# Nanobody changes against an ADP-ribosylglycohydrolase family protein

Target, an ADP-ribosylglycohydrolase family protein from Paenibacillus alginolyticus: MAWREASNSHVKNGIYGEMCVSAMMAAAAVTADIETIVIAGLTEIPEKSRLAEDIYRIIAWKKETISWEDAIDRIHQQYDEESPLHWCHTNANAMIVALGFLFEINP

Starting nanobody, numbered sequentially along its chain: QVQLQESGGGLVAAGGSLRLSCAASGNSIRLYDLGWYRQAPGKERELVASILFTGSAKYADSVKGRFTISRDNAKNTVYLAMASLKPEDTAVYYCAAENMLNIGYPLDTEEAYDYWGQGTQVTVSS

In silico complex, binder last:
């Protein structure tokens, strides 16, 4: 019961992270509008999902004028608290991509 | 779209307290950043306090320790609790809101907010 359900949940979470990143990268190929790019990624994932809330937090950090270095450190701290699970890494990759667009740094 | 309506203003003696409310309608404020601005006669409108959709709050130096901004997403309302009021707090107070996805402006600028209430007068007598 628990192993099979955990494996299915793990795969589904990883798919959402990859869909989010793919949508942002596809939007970035045709527009430089950062808001449009990040929204494209958000439309691929559930609004109340953990991943959506993580991306919302990066947007808040941009609005709070947190440096990109500090934002990276915060993402790494979250990784360290959750790092035993593979799907946490795909969420963090999506967070890092969103951070790159929002803070206008090249990935 | 969100519509905002302030209430709770009035006349209060120096040292007194008031609580302003800003009721939102037309959309949930869950994913909105909110702020309170004020404009005294002959002065520019200034930020008093802001609160992100996350609940993170910021305050103007002139009101720190005396004012508290809070939000209640279930009631679709944002509040400004004002204590230790001074005559220089006399102003029209405005509620403002913007979708958290709008990243074009810093939240301490008026341009960050597209939606504004009509204002409520606060008068602090000496």
């Amino acid at each position: 019961m628990a192993w099979r359900e955990a494996s299915n949940s793990h795969v589904k979470n990883g798919i959402y992270g990859e869909m989010c990143v793919s949508a942002m990268m596809a939007a970035a190929a045709v527009t430089a509008d950062i808001e449009t790019i990040v929204i494209a990624g958000l439309t691929e994932i559930p609004e109340k999902s953990r991943l959506a809330e993580d991306i919302y937090r990066i947007i808040a950090w941009k609005k709070e004028t947190i440096s990109w270095e500090d934002a990276i450190d915060r993402i790494h701290q979250q990784y360290d608290e959750e790092s035993p699970l593979h799907w946490c890494h795909t969420n963090a990759n999506a967070m890092i991509v969103a951070l790159g667009f929002l803070f206008e740094i090249n990935p | 779209q969100v519509q905002l309506q302030e209430s709770g203003g009035g006349l209060v003696a120096a040292g007194g307290s008031l609580r302003l409310s800003c009721a939102a309608s037309g959309n949930s404020i869950r994913l909105y950043d909110l702020g309170w601005y004020r404009q005294a006669p002959g002065k520019e409108r200034e930020l008093v306090a802001s609160i992100l959709f996350t609940g993170s709050a910021k305050y103007a130096d002139s009101v720190k320790g005396r004012f508290t901004i809070s939000r209640d997403n279930a009631k679709n309302t944002v509040y400004l609790a004002m204590a230790s009021l001074k005559p220089e707090d006399t102003a029209v107070y405005y509620c403002a809101a913007e979708n958290m996805l709008n990243i074009g402006y810093p939240l301490d600028t008026e341009e960050a907010y597209d939606y504004w209430g009509q204002g409520t007068q606060v008068t602090v007598s000496s």

Nothing was tested at the bench, so all structures and effects on binding are computed predictions.

## 1. Arg30Tyr/Thr54Gln/Leu101Val

Arg30Tyr/Thr54Gln/Leu101Val scored far below its parent, the starting design, and had no reliable binding mode. Removing CDR1 Arg30 eliminated a salt bridge to target Glu53, while the other two positions had only grazed the target. No single change could be blamed.

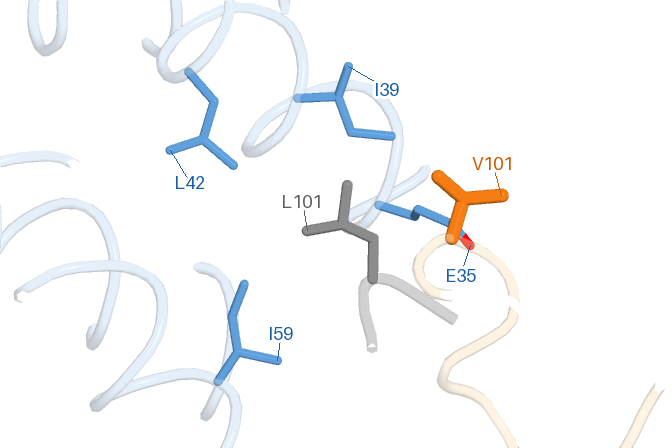
Leu101Val overlaid on the parent's pose near target Glu35, Ile39, Leu42 and Ile59, with the old side chain gray, the new one orange and target residues blue. Here and below, any dashes link polar atoms that lie close in one sampled model; the text follows the consensus of the predictions, so the two can differ.

## 2. Ser56His/Leu101Ile/Asn102Ser

Ser56His/Leu101Ile/Asn102Ser scored above the parent and replaced it. In CDR3, Ile101 packed against target Ile39, Leu42 and Ile59, where leucine had made little contact, and Ser102 preserved a backbone hydrogen bond to target Lys63. CDR2 His56 rested against target Glu64, to which serine had hydrogen-bonded. Better hydrophobic packing may have contributed, although the changes were not separated.

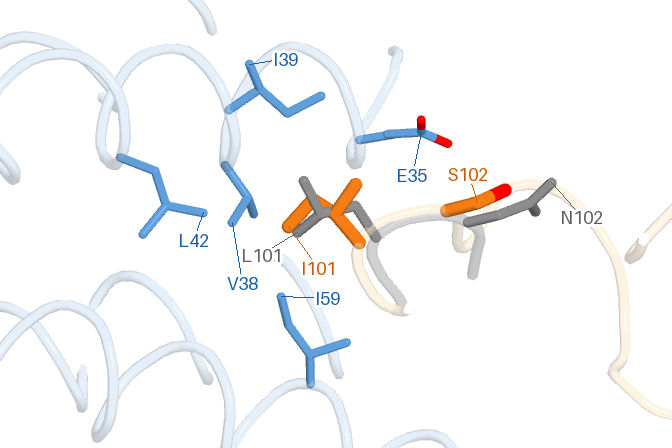
Leu101Ile and Asn102Ser near target Glu35, Val38, Ile39, Leu42 and Ile59.

## 3. Lys58Ile/Asn99Leu/Ile101Leu

With Lys58Ile/Asn99Leu/Ile101Leu, the mutant scored far below the parent and could not be placed confidently. It gave up the newly packed isoleucine and made two polar residues near target Lys63 hydrophobic, either of which could have hurt.

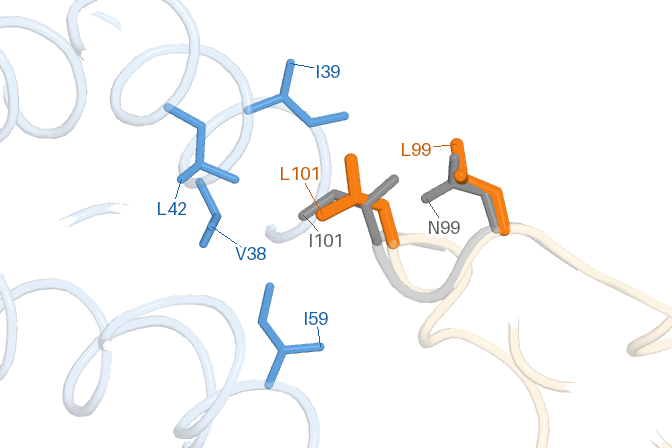
Ile101Leu and Asn99Leu near target Val38, Ile39, Leu42 and Ile59.

## 4. Phe53Asn/His56Gln/Met100Pro

Phe53Asn/His56Gln/Met100Pro also scored far below the parent, with an uncertain pose. Binder Phe53 and Met100 had both leaned on target Tyr56, and His56 on target Glu64. Asparagine removed an aromatic surface, and proline may have distorted the backbone that bonded to target Lys63.

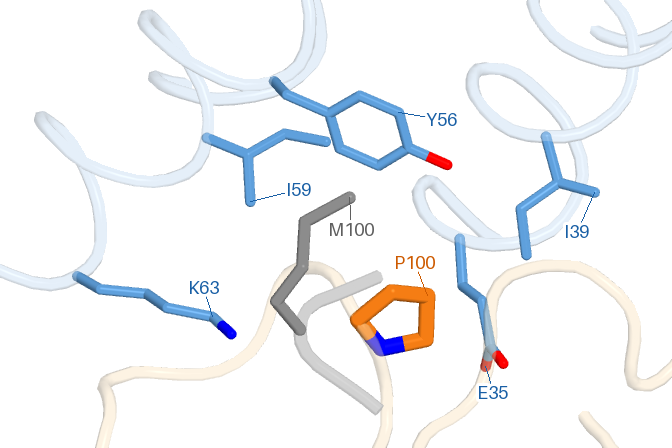
Met100Pro near target Glu35, Ile39, Tyr56, Ile59 and Lys63.

## 5. Glu98Thr

The single CDR3 change Glu98Thr scored above the parent and was carried forward. Neither residue touched the target consistently, so the contacts did not explain the gain.

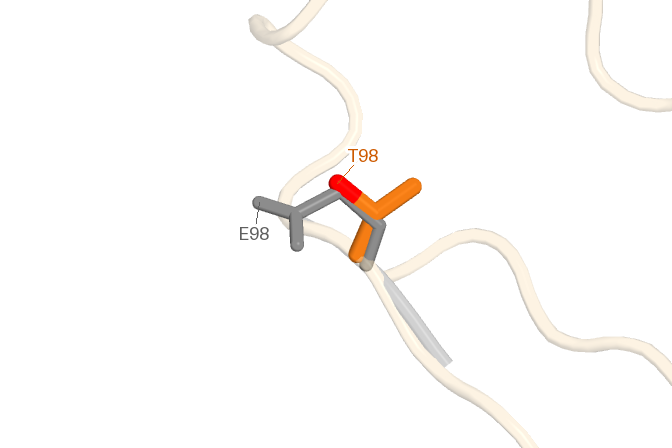
Glu98Thr, with no target residue close enough to be drawn.

## 6. Met100Tyr

Met100Tyr scored below the parent and was dropped. Tyrosine kept methionine's contacts with target Tyr56, Ile59 and Lys63 and added Leu42. Binder Arg30 switched from target Glu53 to Glu47, and a hydrogen bond to target Lys63 was lost at binder Lys58 while another appeared at Asn99. The added packing brought no net benefit.

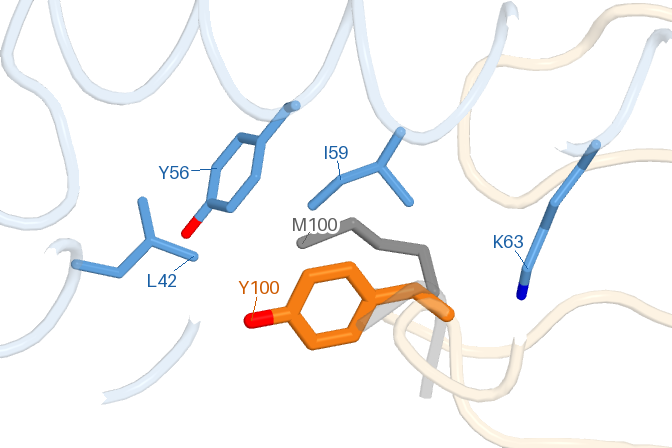
Met100Tyr near target Leu42, Tyr56, Ile59 and Lys63.

## 7. Thr54Val

The CDR2 mutant Thr54Val scored far below the parent. Valine packed against target Ala60, which threonine had only brushed, but binder Leu52 lost its contact with that alanine and Arg30 lost its salt bridge. These losses may have outweighed the new contacts, which included a hydrogen bond from binder His56 to target Glu64.

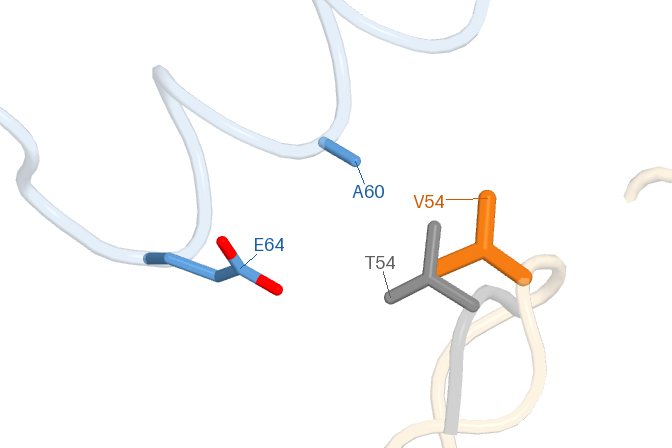
Thr54Val near target Ala60 and Glu64.

## 8. Thr54Val/Met100Tyr/Leu107Ile

Thr54Val/Met100Tyr/Leu107Ile scored far above the parent and became the new one. Val54 now joined Tyr100 against target Tyr56. CDR3 Ile107 packed on target Lys63 and formed a backbone-to-backbone hydrogen bond with it, whereas leucine had scarcely reached it. Elsewhere, binder Arg30 moved to target Glu47, and binder His56 and Asn99 gained hydrogen bonds to target Glu64 and Lys63, respectively.

Two of these changes had been harmful alone, so their value apparently depended on context. Leu107Ile was not tested separately and could not be given sole credit.

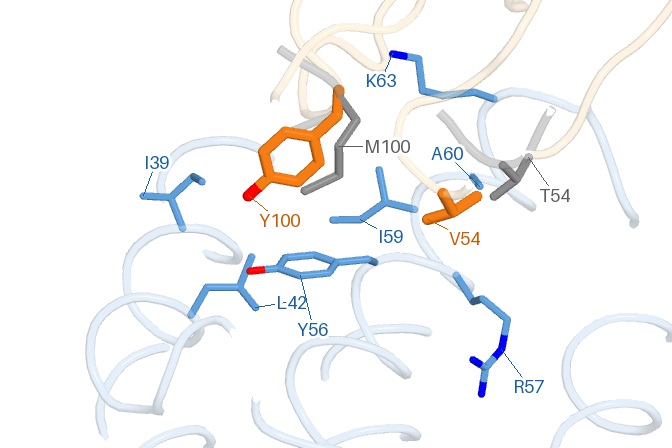
Met100Tyr and Thr54Val near target Ile39, Leu42, Tyr56, Ile59, Ala60 and Lys63.

## 9. Arg30Ile/Asp33Tyr/Asn99Gly

Arg30Ile/Asp33Tyr/Asn99Gly scored far below the parent and yielded no dependable complex. The two CDR1 changes removed the charges that paired with target Glu47 and Lys63, a plausible cause. Glycine may also have loosened the CDR3 backbone where it bonded to that lysine.

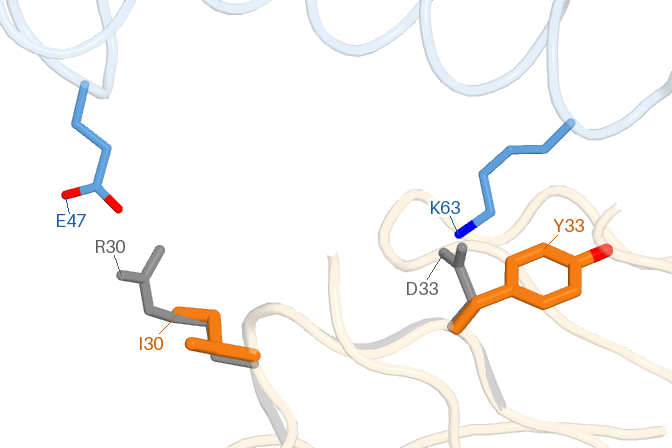
Arg30Ile and Asp33Tyr overlaid on the parent's pose near target Glu47 and Lys63.

## 10. Thr98Gln

Thr98Gln alone scored far below the parent, leaving the pose unresolved. Threonine had only skimmed target Lys63. Since it also outperformed glutamate, its short, branched side chain may have supported the shape of CDR3.

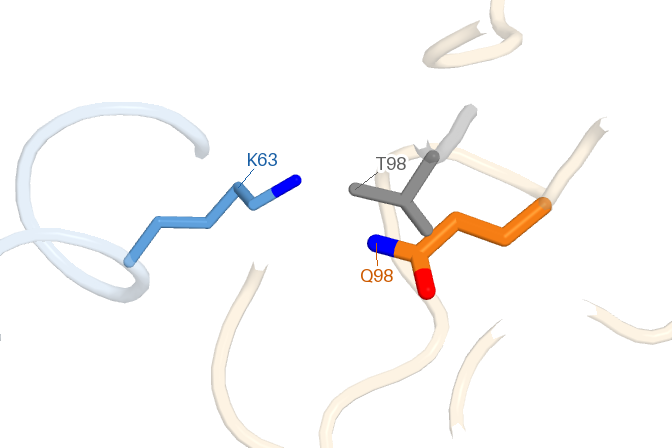
Thr98Gln near target Lys63.

## 11. Leu31Met

Leu31Met scored level with the parent, which was retained. This CDR1 methionine reached target Tyr56, whereas leucine had lightly touched Glu47, but the added contact gave no predicted advantage.

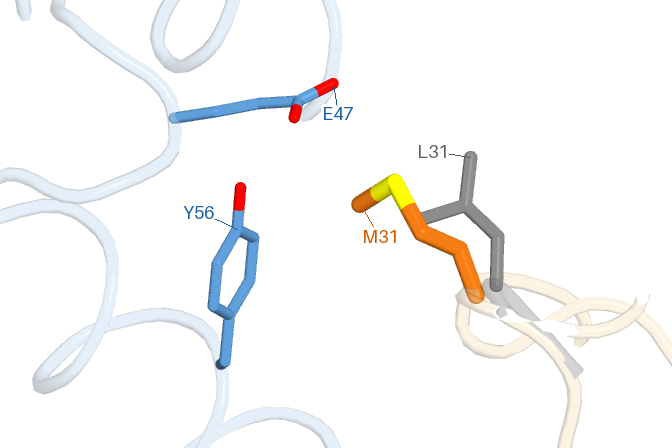
Leu31Met near target Glu47 and Tyr56.

## 12. Tyr100Ile

The Tyr100Ile mutant scored far below the parent and lacked a credible pose. Tyrosine had covered target Tyr56 and Ile59 while bonding to Lys63 through the backbone. Isoleucine, shorter and branched near the main chain, probably could not reproduce that fit.

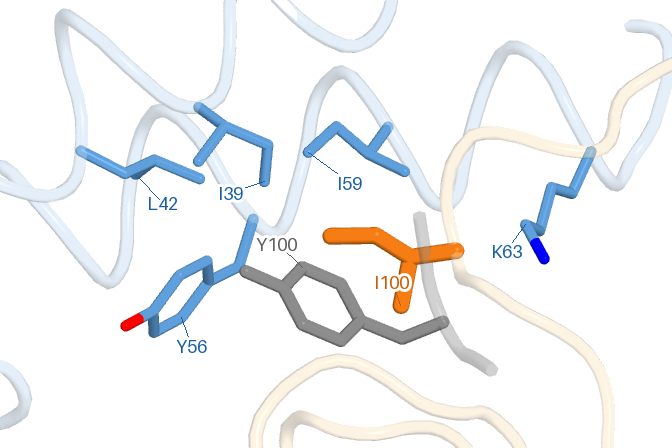
Tyr100Ile near target Ile39, Leu42, Tyr56, Ile59 and Lys63.

## 13. Asp33Leu/Phe53Leu/Ile107Thr

Asp33Leu/Phe53Leu/Ile107Thr scored far below the parent, with no well-defined binding mode. It removed both the charge and the isoleucine that had engaged target Lys63, along with a ring facing target Tyr56. Their separate costs were unknown.

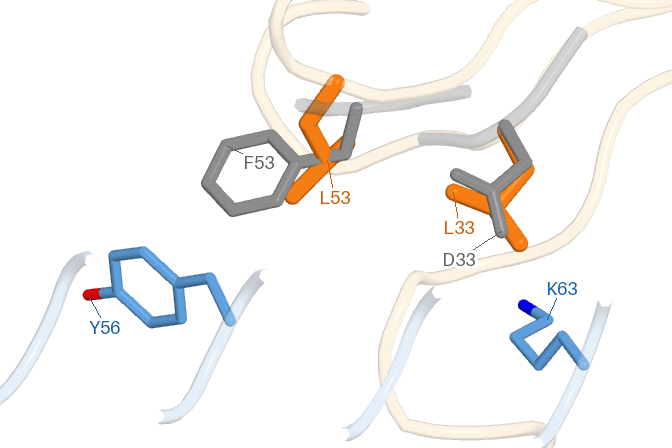
Phe53Leu and Asp33Leu overlaid on the parent's pose near target Tyr56 and Lys63.

## 14. Asp33Asn/Phe53Trp/Ser102Asp

For Asp33Asn/Phe53Trp/Ser102Asp, the score was again far below the parent's, and the placement was unreliable. Neutral asparagine could not keep the salt bridge to target Lys63. Tryptophan added bulk beside target Tyr56, and aspartate introduced a charge where serine had bonded to the lysine through the backbone.

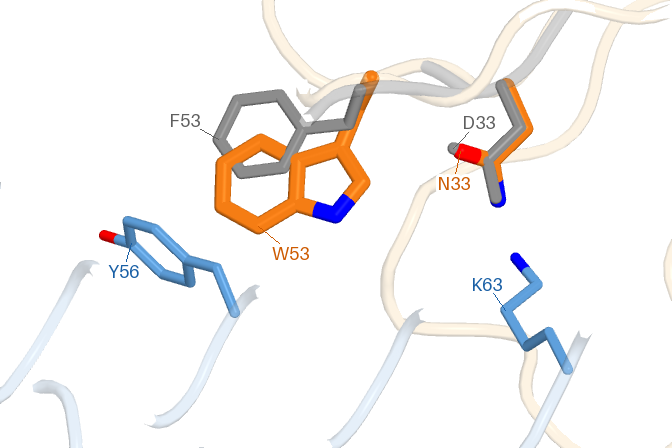
Phe53Trp and Asp33Asn overlaid on the parent's pose near target Tyr56 and Lys63.

## 15. Tyr100Met

The reversion Tyr100Met scored far below the parent. Methionine contacted the same target residues, Tyr56, Ile59 and Lys63, and binder Val54 gained packing on target Ala60, so contacts alone did not explain the drop. Tyrosine therefore mattered in the background containing Val54 and Ile107, despite its earlier cost without them.

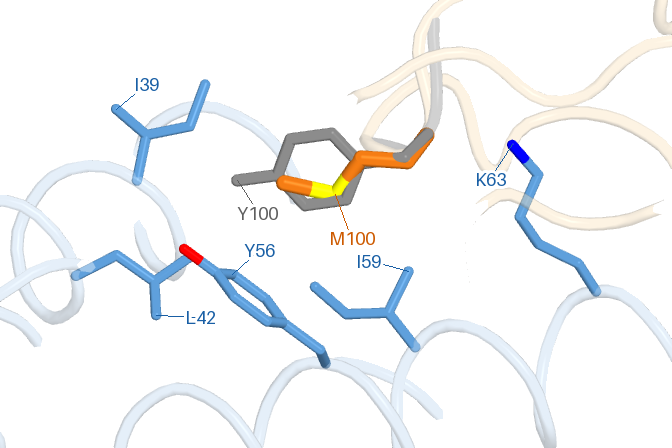
Tyr100Met near target Ile39, Leu42, Tyr56, Ile59 and Lys63.

## 16. Ile101Leu

On its own, Ile101Leu scored below the parent. Leucine still reached target Ile39 and Ile59 but lost Glu35 and Val38, and binder Ile103 lost target Lys62. The two side chains are isomers, so the result suggested that this patch favored isoleucine's branching pattern.

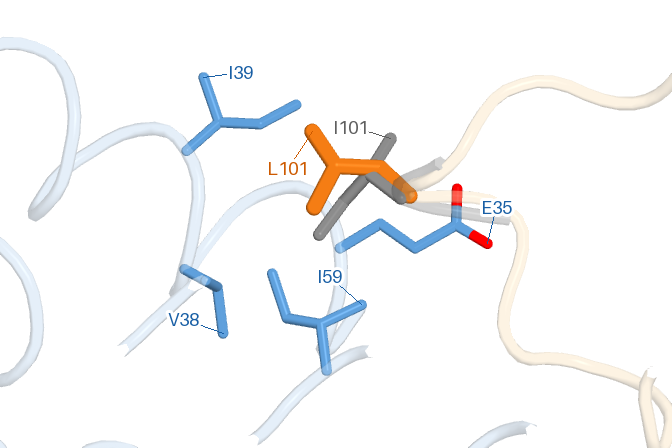
Ile101Leu near target Glu35, Val38, Ile39 and Ile59.

## 17. Leu52Phe/Phe53Thr/Ser102Asp

Leu52Phe/Phe53Thr/Ser102Asp scored below the parent. CDR2 Phe52 kept leucine's contacts with target Ala60 and Glu64, but Thr53 no longer reached target Tyr56. Asp102 lost the hydrogen bond to target Lys63 and sat close to target Glu35. Reduced packing and repulsion between the acids were both plausible causes.

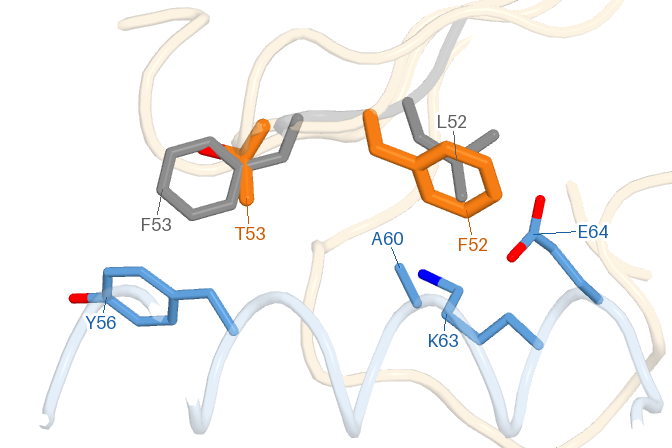
Leu52Phe and Phe53Thr near target Tyr56, Ala60, Lys63 and Glu64.

## 18. Leu52Ile/Ile101Gln/Gly104Tyr

Leu52Ile/Ile101Gln/Gly104Tyr scored far below the parent and gave no trustworthy pose. Polar glutamine was probably a poor match for target Val38, Ile39 and Ile59. Tyrosine may also have crowded target Glu35, which glycine had just touched, and Leu52Ile reshaped the side chain facing target Ala60 and Glu64.

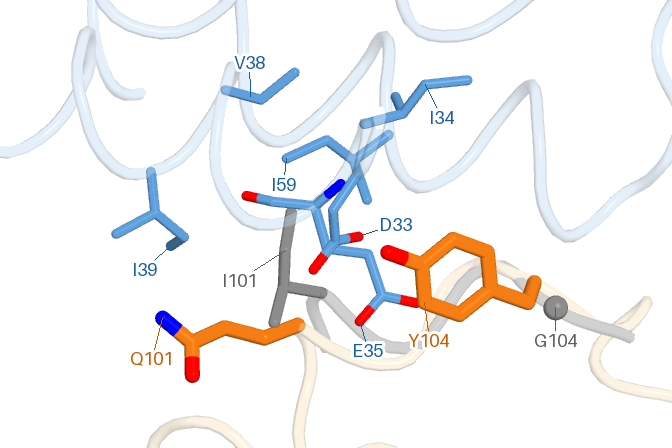
Ile101Gln and Gly104Tyr overlaid on the parent's pose near target Asp33, Ile34, Glu35, Val38, Ile39 and Ile59.

## Best design and target preferences

Mutant 8 was the best overall, scoring far above the starting design with a confidently predicted interface. It carried Thr54Val/Ser56His/Glu98Thr/Met100Tyr/Leu101Ile/Asn102Ser/Leu107Ile.

Final sequence: QVQLQESGGGLVAAGGSLRLSCAASGNSIRLYDLGWYRQAPGKERELVASILFVGHAKYADSVKGRFTISRDNAKNTVYLAMASLKPEDTAVYYCAATNYISIGYPIDTEEAYDYWGQGTQVTVSS

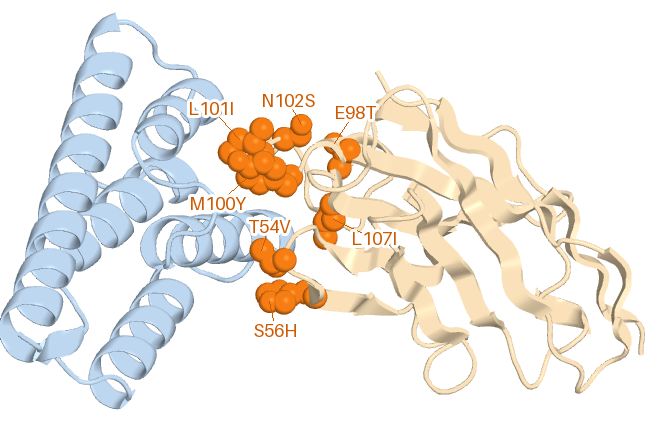
The final complex, with the target pale blue, the binder pale orange and side chains differing from the start shown as orange spheres.

The predictions favored hydrophobic coverage of the target's helices. Binder Ile101 fitted against target Val38, Ile39 and Ile59, and binder Ile103 against target Ile34 and Leu102. Binder Phe53, Val54 and Tyr100 gathered around target Tyr56, although Val54 and Tyr100 were favored only when introduced together with Ile107.

Target Lys63 was the polar hub, taking a salt bridge from binder Asp33 and backbone hydrogen bonds from binder positions 99, 100, 102 and 107. Binder Arg30 supplied a positive charge for target Glu47, while binder Leu52 and His56 engaged target Glu64. Binder position 98 favored threonine despite minimal contact.

In the final background, the predictions argued against glutamine at binder position 98, isoleucine or methionine at 100, and leucine at 101. Evidence from combined changes also discouraged removing the CDR1 charges, replacing binder Phe53, or placing an acid near target Glu35.